# Antibody Fv design against a Bradyrhizobium DUF2635 domain-containing protein

Target, a DUF2635 domain-containing protein from an unclassified Bradyrhizobium: MKNVFVKPARDADGNPMLVRDPQTMTPLDPAGEWKPLSQFWSRRLRDADVIEAAASPATVIAPPASPAQPLG

Starting Fv, numbered sequentially along each chain: VH: EVKLQQSGAELVKPGASVKLSCTASGFSISSYYMHWVKQRPGQGLEWIGRIKPSNRDTKYDPKFQGKATITVDMYSNIAYLRLTSLTSEDTAVYYCGRGLGTRRGPLWGAGTTVTVSS VL: DIELTQSPSSVPVTLGESVSISCRSSTSLLDSFGDNLLYWFLQRPGQSPQLLIYYASDRASGVSDRFSGSGSGTDFTLRISRVEAGDFGVYYCLQIQDGIHTFGSGTKLEIK

Predicted structure:
């Protein structure tokens, strides 16, 4: 599955919207996180709750979705 | 259909007050920030302020403190702009907008012209 | 208070040519979460302002890729490639800090 770097969209005051990852139950980091392009995250992108962004050098170093691991 | 319908043009005397209305159709204003923007003839856009209707929290550009008051009637789905102590500087078109500053962009009303003339 | 200064105040452009316009902020618009809360709008004659660019460089849905935004901090640029008749009007930058919005002074794009 393709991974994308996403961050919350901003509300009209400029505050990050609260978006929770349904698997971890934690809020999406306002600075962005790597997420799989699942139905959930695709819907958030379509509905304008999150945006696709360029990862910073620090966040690019360790993308959360690595290639398949041997024996899981 | 999602739209904002603004009240009609106003011709008013200096020193008077006026209350402009912005009626939402197709959505509830309780779910969105509502903004007001001023544009004088041949001039640029000036942000007046916004209201968060759920708690009626307001913010204004300092230039409009004491000049403008933004309110809502959530039952009727209307945002209001009240302008006081009118002068010729207040002659302008006033736009209401939903969600200015969001990535989807604002939904605008068509504007209300206020003319302050003696 | 934040000031947004746009330059030039007007620019005549021939159809098919490219143009860049500038927006300069008195304070940095890069926030603590890594976004520049800087937006570009086009107001065509007799129309309401249309969002073109959000967060300095991201195109709004349905906006032609002839429009591109760039910059960070205090200096921002909107580039319009292959100018078409529908591109004429006044361009405004907008910033948001602490819920307070500020429009730039405006740049009028007019046919040469």

All structures and binding changes here are computed predictions, not lab measurements.

## The target's Arg10–Gly14 loop

Heavy-chain Arg50→Gly in CDR-H2, together with light-chain Tyr55→His in CDR-L2, is predicted to strongly disfavor binding. In the template (the best design so far), Arg50 forms a salt bridge with target Asp13, while Tyr55 lies against target Arg10 and Ile51 and hydrogen-bonds to the Arg10 backbone. The mutant cannot be placed reliably. Glycine removes the charge and histidine shortens the aromatic side chain, so either could be responsible.

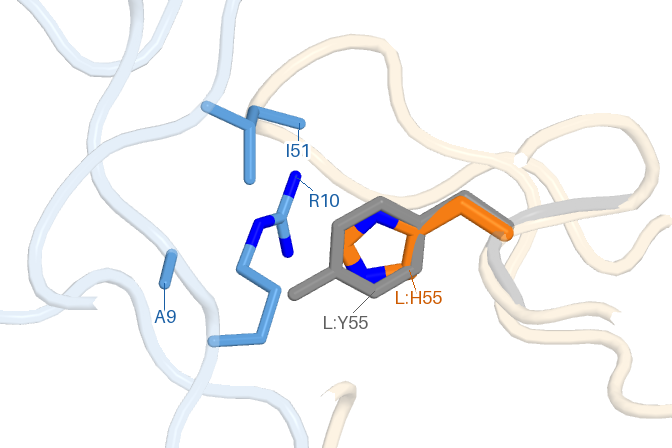
Light-chain Tyr55→His overlaid on the earlier pose near target Ala9, Arg10 and Ile51, with the old side chain gray, the new one orange and target residues blue. Only one of the repeated predictions is pictured each time, with dashes for its possible hydrogen bonds; only those that persist from model to model count as bonds in the text.

When heavy-chain Tyr33→Phe is introduced into CDR-H1, predicted binding improves, and this mutant becomes the template. Both rings rest on target Asp11, Ala12 and Asp13, but only tyrosine hydrogen-bonds to Asp13. The ring appears to be what counts, perhaps because Asp13 already has a polar partner in heavy-chain Arg50.

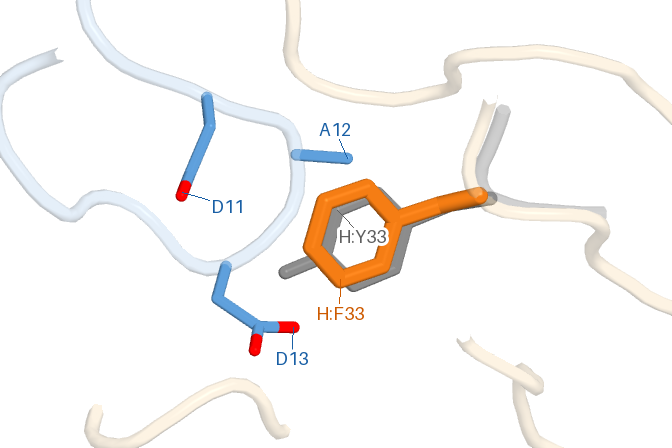
Heavy-chain Tyr33→Phe beside target Asp11, Ala12 and Asp13.

If we introduce heavy-chain Lys59→Asn and light-chain Leu37→Asn, we see much looser predicted binding, and the template stays. Lys59 in CDR-H2 only grazes target Asp13, whereas Leu37 in CDR-L1 sits against target Arg10 and Gly14. No dependable pose emerges for the mutant. A polar amide may be a poor substitute for leucine's nonpolar surface, though losing a positive charge near Asp13 could also contribute.

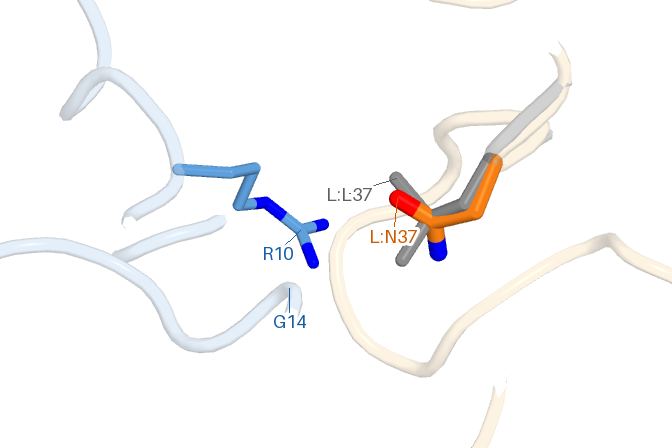
Light-chain Leu37→Asn overlaid on the earlier pose, with target Arg10 and Gly14.

## Heavy-chain CDR-H3 and CDR-H1

For heavy-chain Arg104→Glu, the predicted effect on binding is unfavorable, and the edit is dropped. This CDR-H3 arginine hydrogen-bonds to the backbone of target Asp47 and leans on Ala48, which glutamate merely brushes. Light-chain Leu37 also loses target Arg10, although light-chain Phe33 gains a backbone hydrogen bond to target Lys7. Glutamate cannot donate arginine's hydrogen bond and is probably repelled by target Asp47 and Asp49.

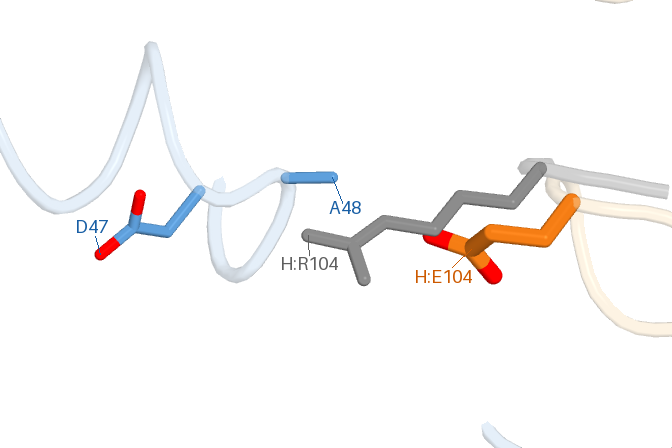
Heavy-chain Arg104→Glu with target Asp47 and Ala48.

Following heavy-chain Ser30→Thr, the target is expected to be bound about as well as by the template, which is retained. Neither side chain at this CDR-H1 position makes lasting contact with the target, so the extra methyl group likely has nothing to engage.

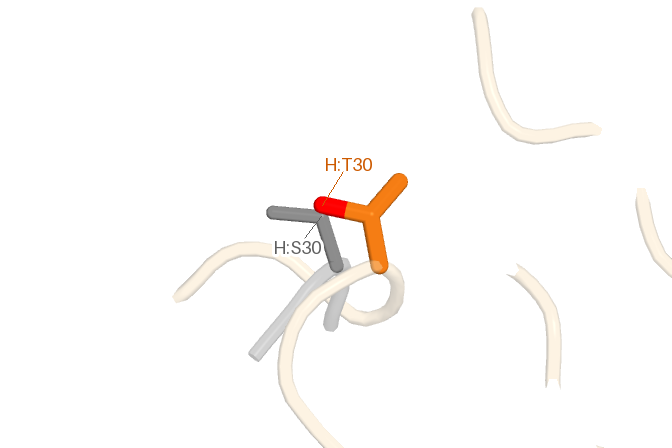
Heavy-chain Ser30→Thr, with no target residue close enough to draw.

In silico, the affinity of the heavy-chain Gly101→Trp mutant declines relative to the template, and the edit is discarded. Glycine just reaches target Asp11 and Ala12, while tryptophan finds no stable contact. Its CDR-H3 neighbors lose their hold too: Thr102 on target Ala12, and Arg103 on target Ile51 and the Val50 backbone. The bulky ring probably reshapes the loop.

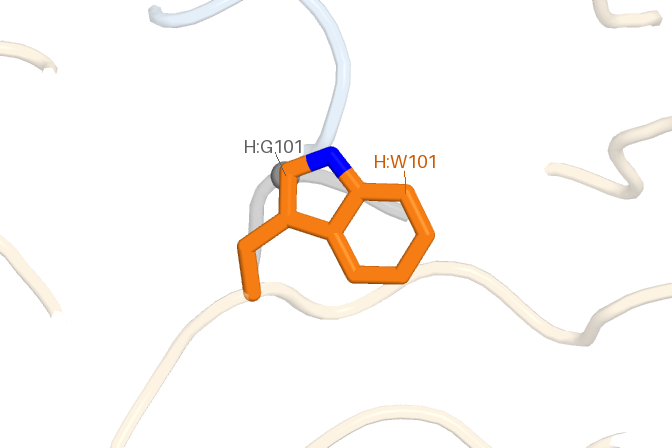
Heavy-chain Gly101→Trp, with no target residue within drawing range.

## Light-chain CDR-L3 and CDR-L2

Light-chain His101→Tyr in CDR-L3 is predicted to disfavor binding heavily and is not kept. Histidine hydrogen-bonds to the backbone of target Ala12, and with tyrosine the complex has no trustworthy pose. The larger, rigid ring may be unable to make that bond without crowding the target loop.

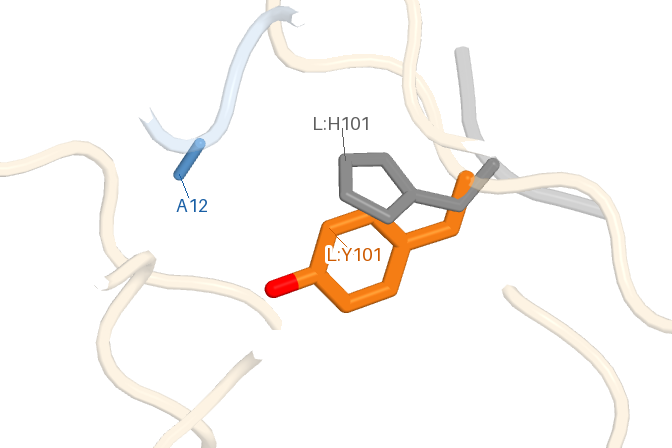
Light-chain His101→Tyr overlaid on the earlier pose, next to target Ala12.

When light-chain Asp58→Leu is introduced, predicted binding is essentially unchanged, and the template stands. Both residues at this CDR-L2 position make only glancing contact with target Ile51, and the light-chain Phe33 backbone bond to target Lys7 appears without clear benefit. Nonpolar character alone seems insufficient when the side chain hardly reaches the target.

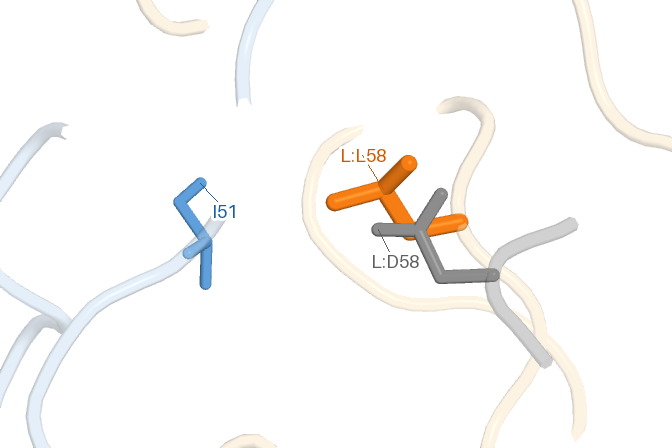
Light-chain Asp58→Leu near target Ile51.

If we introduce light-chain Asp58→Tyr and His101→Lys, we see tighter predicted binding, and both edits enter the template. Tyr58 packs against target Ile51, which aspartate only skimmed, and hydrogen-bonds to the Glu52 backbone. Lys101 preserves histidine's bond to the target Ala12 backbone, and its slender, positive side chain plausibly suits this acidic loop. Light-chain Phe33 again bonds to target Lys7. The new contacts suggest a role for tyrosine, but neither edit is tested alone.

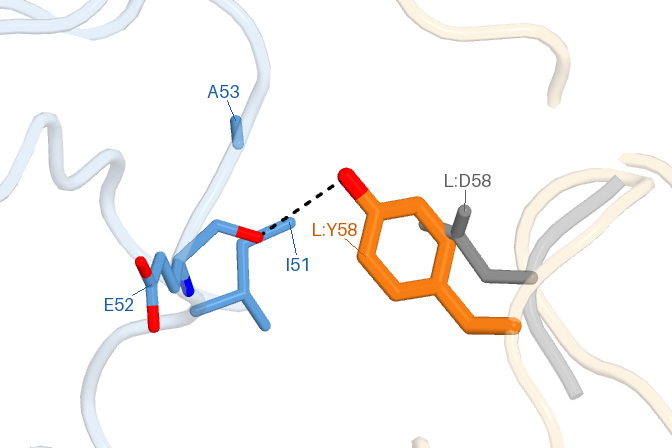
Light-chain Asp58→Tyr with target Ile51, Glu52 and Ala53.

For heavy-chain Gly99→Val with light-chain Gly99→Asn, the computed effect on binding is unfavorable, so neither is adopted. Valine presses on target Ala12, which glycine scarcely touched. Asparagine packs against target Asp13 and bonds to its backbone, replacing glycine's backbone-to-backbone bond, and light-chain Ile96 gains target Gly14. However, heavy-chain Thr102 loses target Ala12, and heavy-chain Arg103 and Arg104 lose their bonds to the target backbone. Added bulk at either site may displace CDR-H3, outweighing the local gains.

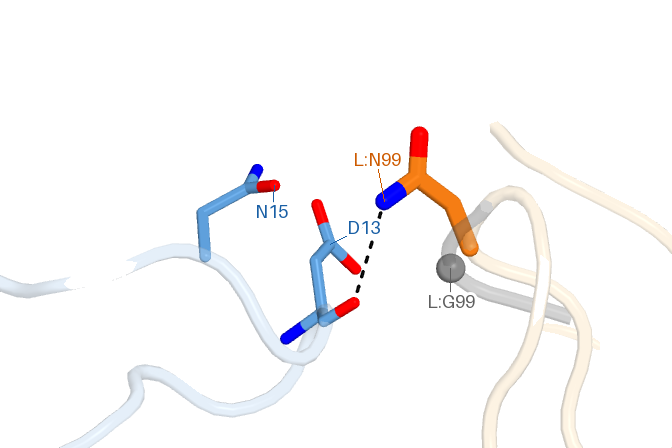
Light-chain Gly99→Asn with target Asp13 and Asn15.

Following light-chain Tyr58→Trp, the target is predicted to be bound less well than by the template, so tyrosine stays. Tryptophan lies against target Glu52 but gives up both the Ile51 packing and the hydrogen bond to the Glu52 backbone. Tyrosine's shape and terminal hydroxyl seem to matter more than aromatic area.

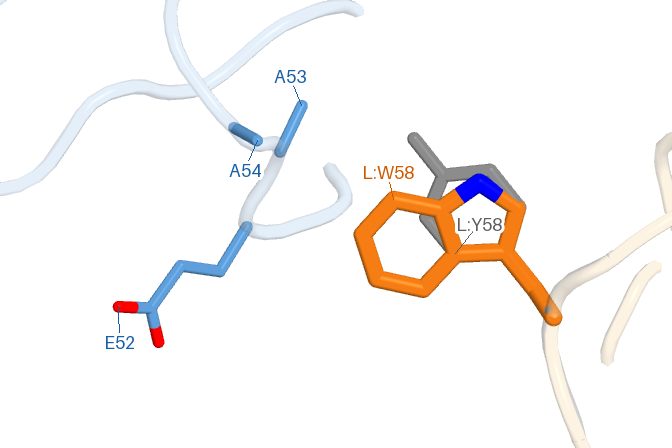
Light-chain Tyr58→Trp with target Glu52, Ala53 and Ala54, the old binder overlaid on the new pose.

## CDR-H3 and the loops around target Asp13

In silico, the affinity of the heavy-chain Arg103→Pro mutant improves over the template, and the edit is carried forward. Arginine contacts target Ala48 and Ile51 and hydrogen-bonds to the Val50 backbone, whereas proline nestles against target Ala9 and Ala48. Heavy-chain Thr102 gains target Asp11, while heavy-chain Arg104 stops packing on Ala48. The compact nonpolar ring likely suits the two alanines and may stiffen CDR-H3 in a useful shape.

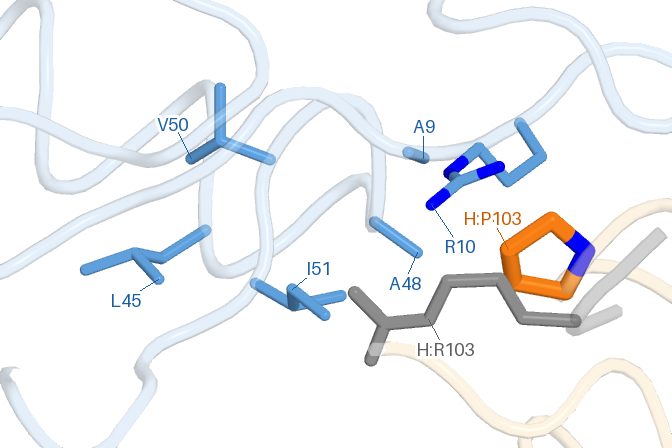
Heavy-chain Arg103→Pro among target Ala9, Arg10, Leu45, Ala48, Val50 and Ile51.

Light-chain Gly99→Ser in CDR-L3 is predicted to disfavor binding sharply, and glycine is retained. The backbone-to-backbone bond with target Asp13 disappears, and serine makes no consistent contact. Light-chain Leu37 loses target Gly14 and light-chain Ile96 loses Asp13, though light-chain Tyr54 picks up target Ile51. Taken with the asparagine mutant, this suggests that the backbone pairing needs glycine's small size or conformational freedom.

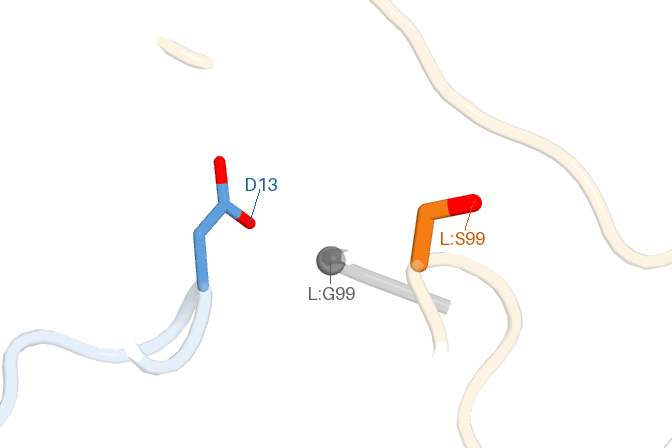
Light-chain Gly99→Ser beside target Asp13.

When heavy-chain Arg56→Gly and Pro106→Glu are introduced, modelled binding remains about the same, and the template is unchanged. Neither position, in CDR-H2 and CDR-H3 respectively, engages the target steadily before or after, which may explain the tolerance. Heavy-chain Pro103 loses target Ala9 and light-chain Phe33 loses target Arg10, at no evident cost.

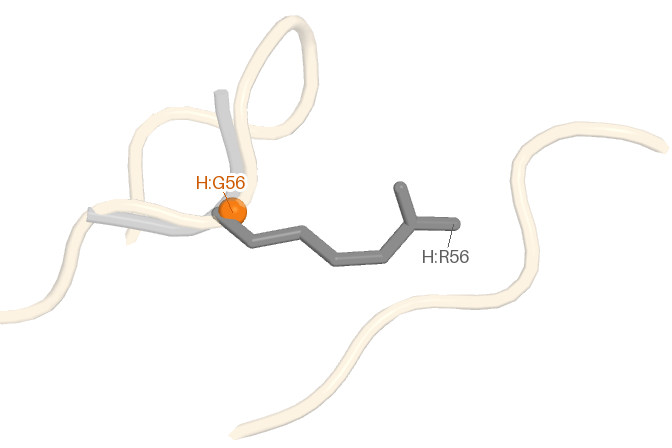
Heavy-chain Arg56→Gly, the old binder overlaid on the new pose, with no target residue near enough to show.

If we introduce heavy-chain Phe33→Asn and Leu100→Pro, we see far looser predicted binding, and both edits are set aside. Phenylalanine spans target Asp11, Ala12 and Asp13, while asparagine covers only Ala12. Leucine grazes Ala12, and proline grazes both it and Asp11. Heavy-chain Thr102 loses target Asp11 and Pro103 loses target Ala9, although heavy-chain Lys52 gains a salt bridge to Asp13. The missing ring, a distorted CDR-H3 or both could explain the decline.

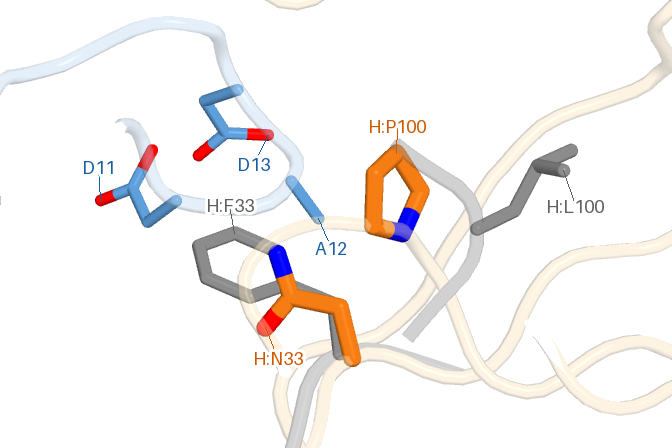
Heavy-chain Phe33→Asn and Leu100→Pro with target Asp11, Ala12 and Asp13.

## What the target wants from a binder

The best design carries heavy-chain Tyr33→Phe and Arg103→Pro with light-chain Asp58→Tyr and His101→Lys. It is predicted to bind far better than the starting Fv, with moderate confidence in the modelled interface.

Final Fv: VH: EVKLQQSGAELVKPGASVKLSCTASGFSISSYFMHWVKQRPGQGLEWIGRIKPSNRDTKYDPKFQGKATITVDMYSNIAYLRLTSLTSEDTAVYYCGRGLGTPRGPLWGAGTTVTVSS VL: DIELTQSPSSVPVTLGESVSISCRSSTSLLDSFGDNLLYWFLQRPGQSPQLLIYYASYRASGVSDRFSGSGSGTDFTLRISRVEAGDFGVYYCLQIQDGIKTFGSGTKLEIK

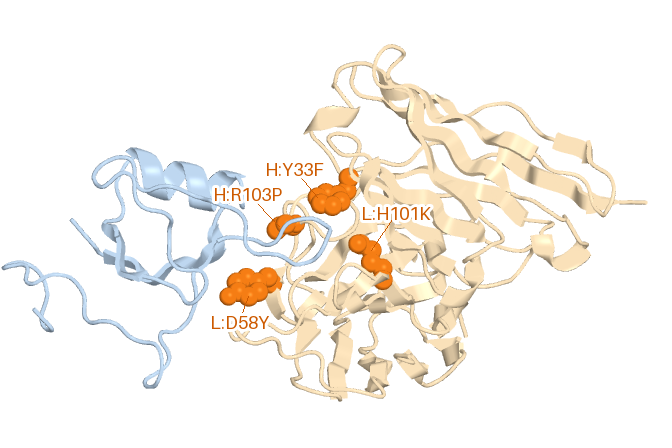
The whole final complex, with the target pale blue, the binder pale orange and side chains that differ from the start as orange spheres.

The predictions favor a close fit around the target's Arg10–Gly14 loop. The heavy chain supplies an aromatic ring at 33, preferably phenylalanine, Thr102 against Asp11 and Ala12, and positive Arg50 opposite Asp13. The light chain supplies Gly99 to pair with the Asp13 backbone and a hydrogen-bond donor at 101, lysine or histidine, for the Ala12 backbone. Acidic light-chain Asp31 and Asp35 meet target Arg10, around which light-chain Phe33, Leu37 and Tyr55 pack, though none of these is varied alone.

Along target Asp47–Glu52, the predictions favor compact proline at heavy-chain 103, arginine at heavy-chain 104 for the Asp47 backbone and a salt bridge to Asp49, and tyrosine at light-chain 58 for Ile51 and Glu52.

They argue against a negative charge at heavy-chain 104, tryptophan at heavy-chain 101 or light-chain 58, tyrosine at light-chain 101, and even a small side chain at light-chain 99. New local contacts appear to help little when they unsettle the neighboring loops.